# Antibody substitutions against a CobE/GbiG domain

The target is the CobE/GbiG C-terminal domain-containing protein from Pararhodospirillum oryzae.

Target sequence: MSVGVGCSSSCSPETLAALVRATLAEAAVPLDRIACIATLDRRVPHPAVQGLARALGGVPVRGFSPETLNAVAPERLRTVSEKTRQTVGCASVAEAAALCALGSRARLLIPRRADARATCAVATSPSHGP

Starting antibody Fv, with heavy (HC) and light (LC) chains each numbered sequentially: VH: EVQLVQSGPELKKPGASVKVSCKASGYTFTFPLLNWVRQAPGQGLEWMGWINAIFDRLTYADDFKGRFVFSLDTSVSTAYLQISSLKAEDTAVYYCERSFYLDNWGQGTLVTVSS VL: DIQVTQSPSSLSASVGDRVTITCITSTDIYTNLNWYQQKPGKVPKLLISGVSNLQPGVPSRFSGSGSGTDFTLTISSLQPEDVATYYCLQFYNKTSTFGQGTKVEIK

The two are predicted to dock like this:
């Protein structure tokens, strides 16, 4: 599974981690099932994102360009944020990044969850296809 | 801004125990992640383990499984490192470090173990 | 636990020299590596997070590179205030490991 995140420049590590914890708890997602954090490429160095990587047990952080995020087919997204589209060029950074990390067959397990400064989504990929 | 203030230096005999405290202060107090790091005199840094309060995990590095116990008392914003059955090789400075800000280190606590 | 080999253990260079410090890990740690500076008598200070992310207030002469198992800290033009011991920290897969450190001195 991948955890897609978005955050404002002022987002604290505690704020992002608390949102992610609550999001994972919603579906009882085991921490060991999380393969990576996915986010906007310019957010990779953000202290909240780096702190989250350590909090999840030292998972990799994957960054994606706005162009790559915006190329995600709209029918794969559950949530659209016009503010995010205007500032990033992508309607849902958290959902799009989570999907990009797992590829074209990935689906959302938990759609976008948000507070004032952070967003989170969880994607999964099928182990077997029909 | 969070500050980590550790307890003062300790002088102990072999076989004794010591409890080092690390008190956090600041306007949004939490201990989401607290690492313990050891540095013996003239030596490098050693990661001892951590308390992950966000995901309820407690991890010790292999060399620190046994005599070393981490604990947290959120009511007084304080983390503890307890070392039992002290040995001379436990002589070191012990740091607490808060992972989220990466520059948030306690000042260190010197523990000296000598007969 | 993941093994980390840091080299050299010490070096001596002139002001203005380019300095390179390496860390090699026993397994792929992706980009889960930090660099720390510890000046004599001081607590450690984070310089670079996630291989290449320079921390606020750290001079731009510091840079990091690498991925997988091979990582490098570079000081492009050594300054007198850079005299310190430098450590890498891997933080992949639930545990962390410091490199043994590199003591940097001025000739």
């Amino acid at each position: 599974m991948s955890v897609g995140v978005g955050c404002s420049s002022s987002c604290s590590p505690e704020t992002l981690a608390a949102l992610v914890r609550a999001t994972l708890a919603e579906a009882a997602v085991p921490l060991d099932r999380i393969a990576c954090i996915a986010t906007l490429d310019r957010r990779v160095p953000h202290p909240a994102v780096q702190g989250l990587a350590r909090a999840l047990g030292g998972v990799p952080v994957r960054g994606f360009s706005p162009e790559t995020l915006n190329a995600v087919a709209p029918e794969r997204l559950r949530t659209v944020s016009e503010k995010t589209r205007q500032t990033v060029g992508c309607a849902s950074v958290a959902e799009a990044a989570a999907l990009c990390a797992l590829g074209s067959r990935a689906r959302l397990l938990i759609p976008r969850r948000a507070d004032a400064r952070a967003t989170c989504a969880v994607a999964t990929s099928p182990s077997h296809g029909p | 801004e969070v500050q980590l203030v550790q307890s003062g230096p300790e002088l102990k005999k072999p076989g004794a125990s010591v409890k080092v405290s690390c008190k956090a202060s600041g306007y949004t107090f939490t201990f989401p992640l607290l690492n313990w790091v050891r540095q013996a005199p003239g030596q490098g840094l050693e990661w001892m383990g951590w308390i992950n309060a966000i995901f309820d995990r407690l991890t010790y590095a292999d060399d620190f499984k046994g005599r070393f116990v981490f604990s947290l008392d959120t009511s007084v914003s304080t983390a503890y490192l307890q070392i039992s059955s002290l040995k001379a090789e436990d002589t070191a400075v012990y740091y607490c470090e808060r992972s989220f800000y990466l520059d948030n280190w306690g000042q260190g606590t010197l523990v000296t173990v000598s007969s | 636990d993941i093994q980390v080999t840091q080299s050299p253990s010490s070096l001596s260079a002139s002001v203005g020299d380019r300095v390179t410090i390496t860390c090699i890990t026993s397994t792929d740690i992706y980009t889960n590596l930090n660099w720390y500076q510890q000046k004599p008598g001081k607590v450690p200070k984070l310089l670079i997070s996630g291989v290449s992310n320079l921390q606020p207030g750290v001079p731009s002469r510091f840079s990091g590179s690498g991925s997988g198992t091979d990582f490098t800290l570079t000081i492009s033009s050594l300054q007198p205030e850079d005299v310190a011991t430098y450590y890498c920290l891997q933080f992949y897969n639930k545990t962390s490991t410091f490199g043994q450190g590199t003591k940097v001195e001025i000739k």

All structures and binding effects here are computed predictions that experiments would have to confirm.

## The CDR3 loops and their neighbours

What happens when HC S99N, F100L and L102I are made together? HC F100 lies against target P13, E14, A17, G51 and A55, while HC S99 grazes target R54 and HC L102 has no steady contact.

The predicted effect is strongly negative. HC L100 packs only on target R54, HC N99 brushes target P13, E14 and G51, and HC I102 stays unengaged. Losing a ring that spans two helices is a plausible cause, though the three substitutions cannot be separated.

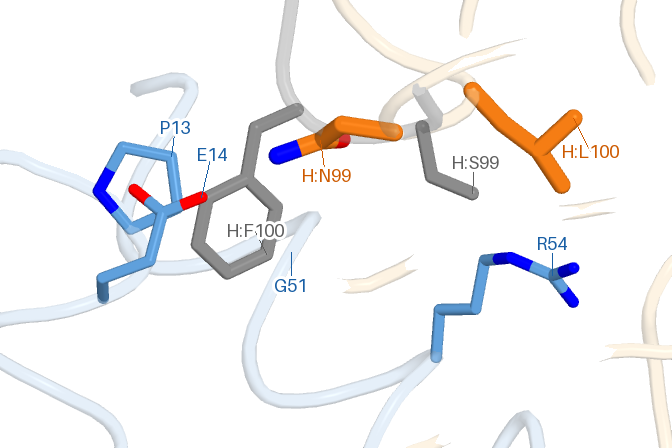
HC F100L and S99N near target P13, E14, G51 and R54, with the old binder laid onto the new pose (old side chains gray, new ones orange, target residues blue). Each close-up shows one of several predicted models, with close polar atoms joined by dashes; the discussion ignores those that don't recur across predictions.

How does a design with LC N34Q, F91H and N93Y fare? LC F91 packs on target R54, which LC N34 only brushes, and LC N93 shares a backbone hydrogen bond with target G58.

The modelled interface deteriorates sharply, and no reliable pose emerges. A more polar ring beside target R54 or added bulk near target G58 could be responsible.

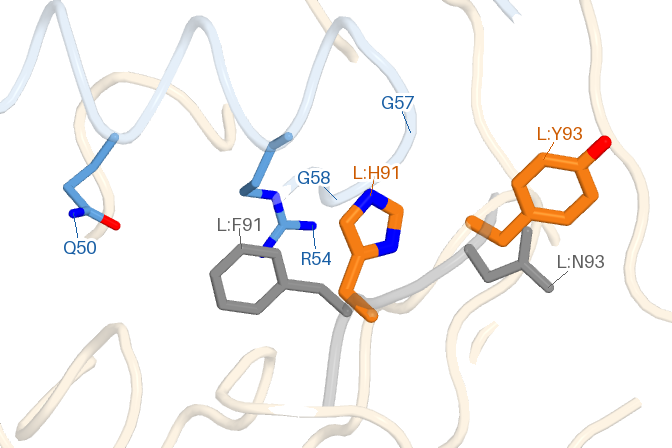
LC N93Y and F91H with target Q50, R54, G57 and G58.

What follows from HC F55Y, HC F100V and LC N93P? HC F55, in CDR2, rests on target R21, L31, A55 and L56. The other two hold the helix contacts and backbone bond just described.

Here the predicted effect is heavily negative, with no dependable placement of the antibody. Each substitution carries a risk: tyrosine brings a hydroxyl to a largely nonpolar patch, valine has less reach than phenylalanine, and proline constrains the backbone.

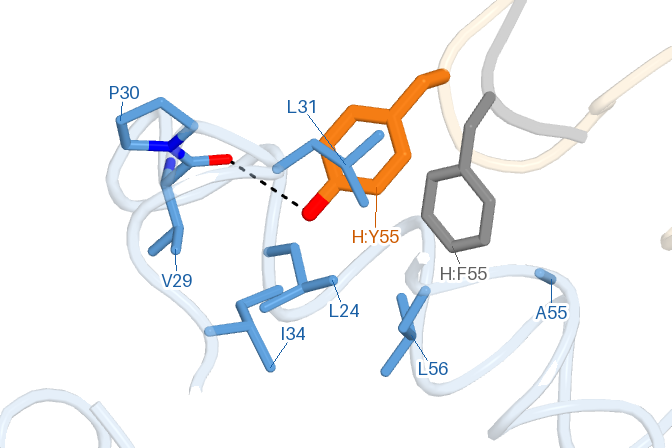
HC F55Y among target L24, V29, P30, L31, I34, A55 and L56.

What about HC L33I, HC F55W and LC G50S? HC L33 packs on target A55, beside the patch that HC F55 covers, and LC G50 lightly touches target Q50.

The modelled interface deteriorates greatly and has no well-defined pose. Tryptophan may be too large for the patch, but both replacements of HC F55 come with other substitutions, so its role remains an inference.

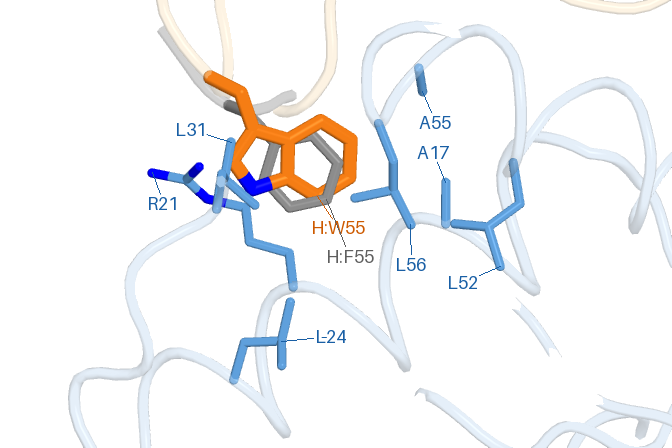
HC F55W with target A17, R21, L24, L31, L52, A55 and L56.

## The rim of the interface

What does LC T31Y do alone? This CDR1 threonine makes no steady contact with the target.

Its predicted effect is strongly negative, leaving the pose uncertain. No direct contact of the threonine explains this. A large ring might disturb LC Y30 and N32, its neighbours, which both touch the target.

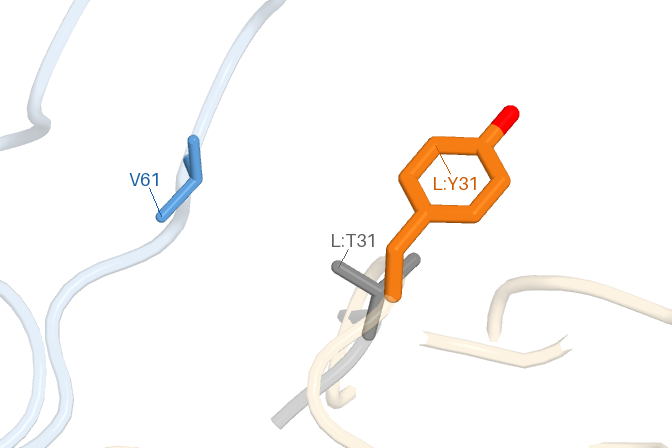
LC T31Y near target V61.

How does HC Y101N affect the complex? The CDR3 tyrosine both packs on target E14 and hydrogen-bonds to it.

The modelled interface improves, and this design becomes the running best. HC N101 has no steady target contact, so the contacts do not explain the gain. Perhaps a smaller side chain lets the loop settle more easily.

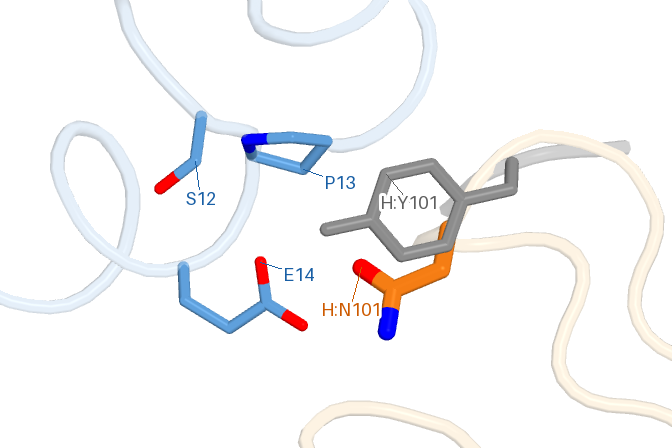
HC Y101N beside target S12, P13 and E14.

## Around target D32, R54 and G58

With HC N101 carried forward, what do LC Y30F, F91E and K94F bring? LC Y30 packs on target P60 and LC F91 on target R54. LC K94 forms a salt bridge with target D32 and a backbone hydrogen bond with target G57.

The predicted effect is about neutral, so the running best stays. LC E91 keeps the packing on target R54 and adds a salt bridge to it. LC F94 trades its polar bonds for packing on target L31, L56 and G57, and LC F30 loses steady contact. These gains and losses may cancel.

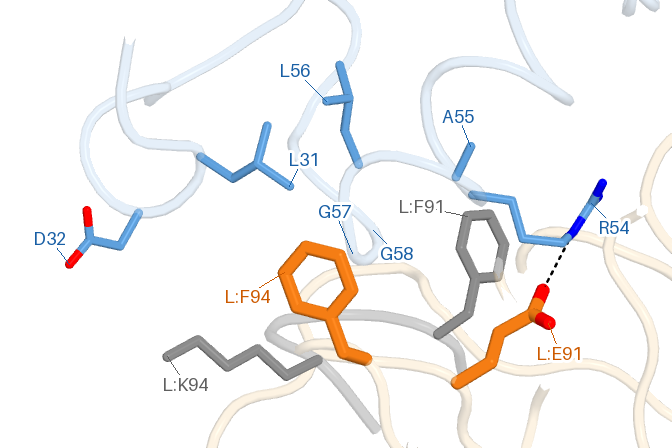
LC K94F and F91E with target L31, D32, R54, A55, L56, G57 and G58.

Where does HC R57K lead? In the running best, this CDR2 arginine packs on target L31.

The modelled interface is essentially unchanged, and the substitution is not kept. Lysine packs on the same leucine, probably because it also offers a long aliphatic stem.

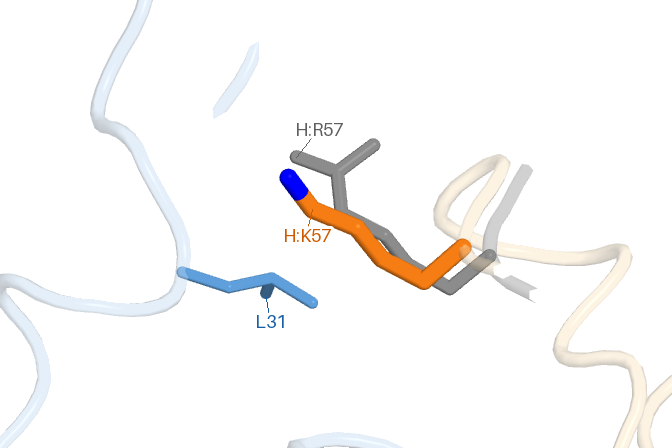
HC R57K beside target L31.

What results from HC T30H, HC I54E and LC N32W? HC T30 has no steady contact. HC I54 packs on target A17 and R21, with a backbone hydrogen bond to the latter, and LC N32 hydrogen-bonds to the backbone of target G58 and V59.

The predicted effect is severely negative, and the complex has no trustworthy pose. Glutamate puts charge on a packing surface, while tryptophan replaces a compact polar group with a bulky ring. Either could be the cause.

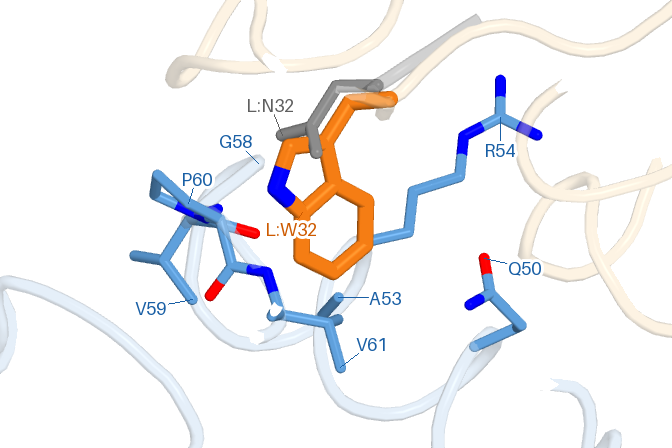
LC N32W laid onto the earlier design's pose, with target Q50, A53, R54, G58, V59, P60 and V61.

How do HC N101G, LC F91Y and LC Y92R work together? HC N101 has no steady partner, while the two LC CDR3 rings pack on target R54 and P60, respectively.

With these the modelled interface improves, and all three enter the running best. LC Y91 packs on target R54 and G58, LC R92 hydrogen-bonds to the G58 backbone, and HC G101 skims target P47 and G51. LC N32 and N93 give up their hydrogen bonds to target G58, though LC N32 now packs on it. A better fit around this target loop may help, but no single substitution can take the credit.

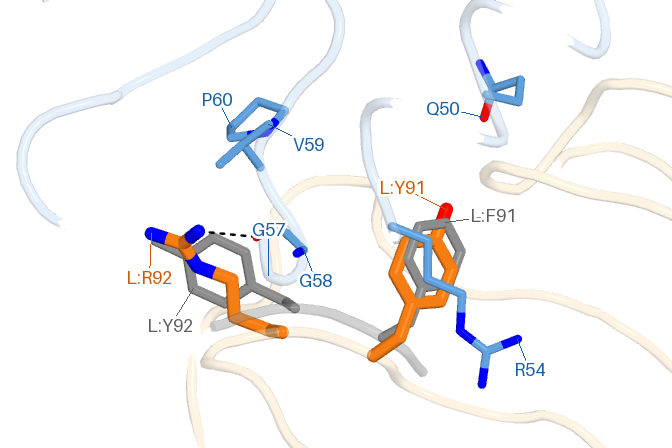
LC F91Y and Y92R with target Q50, R54, G57, G58, V59 and P60.

What does LC N32L do to this arrangement? The asparagine packs on target G58 and hydrogen-bonds to the backbone of target V59.

The predicted effect is negative. Leucine packs on target G58, V59 and P60, but its side chain cannot hydrogen-bond, and LC Y91 and R92 lose their contacts with target G58. The extra packing apparently fails to compensate.

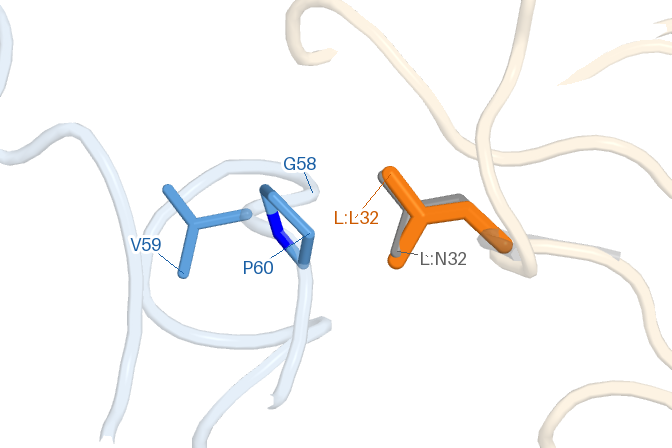
LC N32L with target G58, V59 and P60.

And LC N32D, which replaces the amide bonded to target V59 with a carboxylate of similar size?

The modelled interface deteriorates markedly. The pose shifts and LC D32 has no steady contact. The HC N35 hydrogen bond to target R54 disappears, as does the HC R57 salt bridge with target D32. Like leucine, aspartate lacks a side-chain hydrogen-bond donor, and its charge may also be unwelcome near backbone carbonyls.

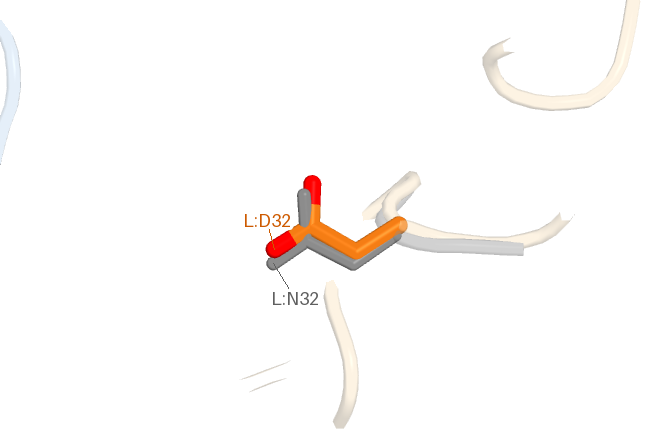
LC N32D, with the old binder laid onto the new pose and no target residue close enough to draw.

## The heavy-chain CDR3 and CDR1

What is the effect of HC L102D? In the running best, this leucine packs on target P47.

The predicted effect is roughly neutral, and leucine is retained. Aspartate makes no steady contact, while HC F31 gains packing on target A18. The contact with target P47 seems dispensable.

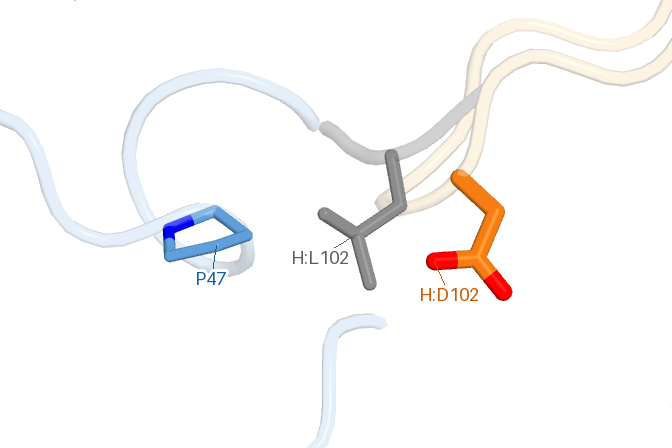
HC L102D near target P47.

How does a design combining HC P32L, S99T and G101N compare? HC P32 has no steady contact, HC S99 packs on target R54, and HC G101 skims target P47 and G51.

The modelled interface deteriorates, so the running best stands. HC T99 adds a hydrogen bond to target R54, HC N101 brushes target P13 and E14, and HC L32 remains out of steady contact. The HC R57 salt bridge with target D32 is lost. Altered loop shapes may outweigh the new bond, though no substitution is isolated.

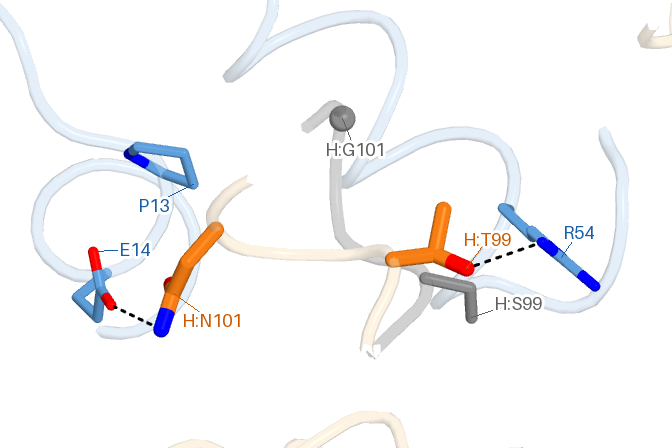
HC G101N and S99T with target P13, E14 and R54, the old binder laid onto the new pose.

## What this target favors

The best design overall carries HC Y101G, LC F91Y and LC Y92R. Its modelled interface is confidently placed and greatly improved over the start.

Its sequence is: VH: EVQLVQSGPELKKPGASVKVSCKASGYTFTFPLLNWVRQAPGQGLEWMGWINAIFDRLTYADDFKGRFVFSLDTSVSTAYLQISSLKAEDTAVYYCERSFGLDNWGQGTLVTVSS VL: DIQVTQSPSSLSASVGDRVTITCITSTDIYTNLNWYQQKPGKVPKLLISGVSNLQPGVPSRFSGSGSGTDFTLTISSLQPEDVATYYCLQYRNKTSTFGQGTKVEIK

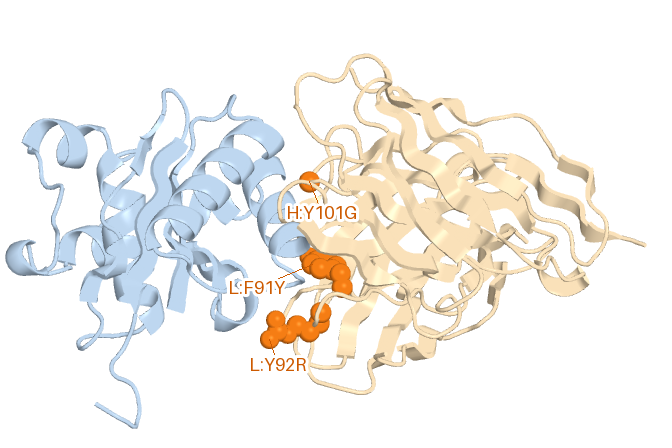
The whole final complex, with the target pale blue, the binder pale orange and side chains that differ from the start as orange spheres.

The predictions favor keeping nonpolar side chains on the target's helices. HC F55 covers target R21, L31, L52, A55 and L56, and HC F100 covers target P13, E14, A17, G51 and A55, supported by HC L33, W50 and I54. Every design replacing either phenylalanine fares far worse, although always alongside other substitutions.

On the target's G57–P60 loop, the predictions favor hydrogen bonds to the backbone. The clearest case is the neutral amide of LC N32, with LC R92, N93 and K94 supplying further bonds. Target R54 is held by packing from LC Y91 and HC W50 and hydrogen bonds from HC N35 and LC S96. Basic residues meet the target's acids: HC R98 pairs with target E14, and HC R57 and LC K94 with target D32.

A small residue is favored at HC position 101, while HC K57 and D102 appear tolerated. The predictions argue against tyrosine at LC position 31, against leucine or aspartate at LC position 32, and against assuming that an added contact means a better design.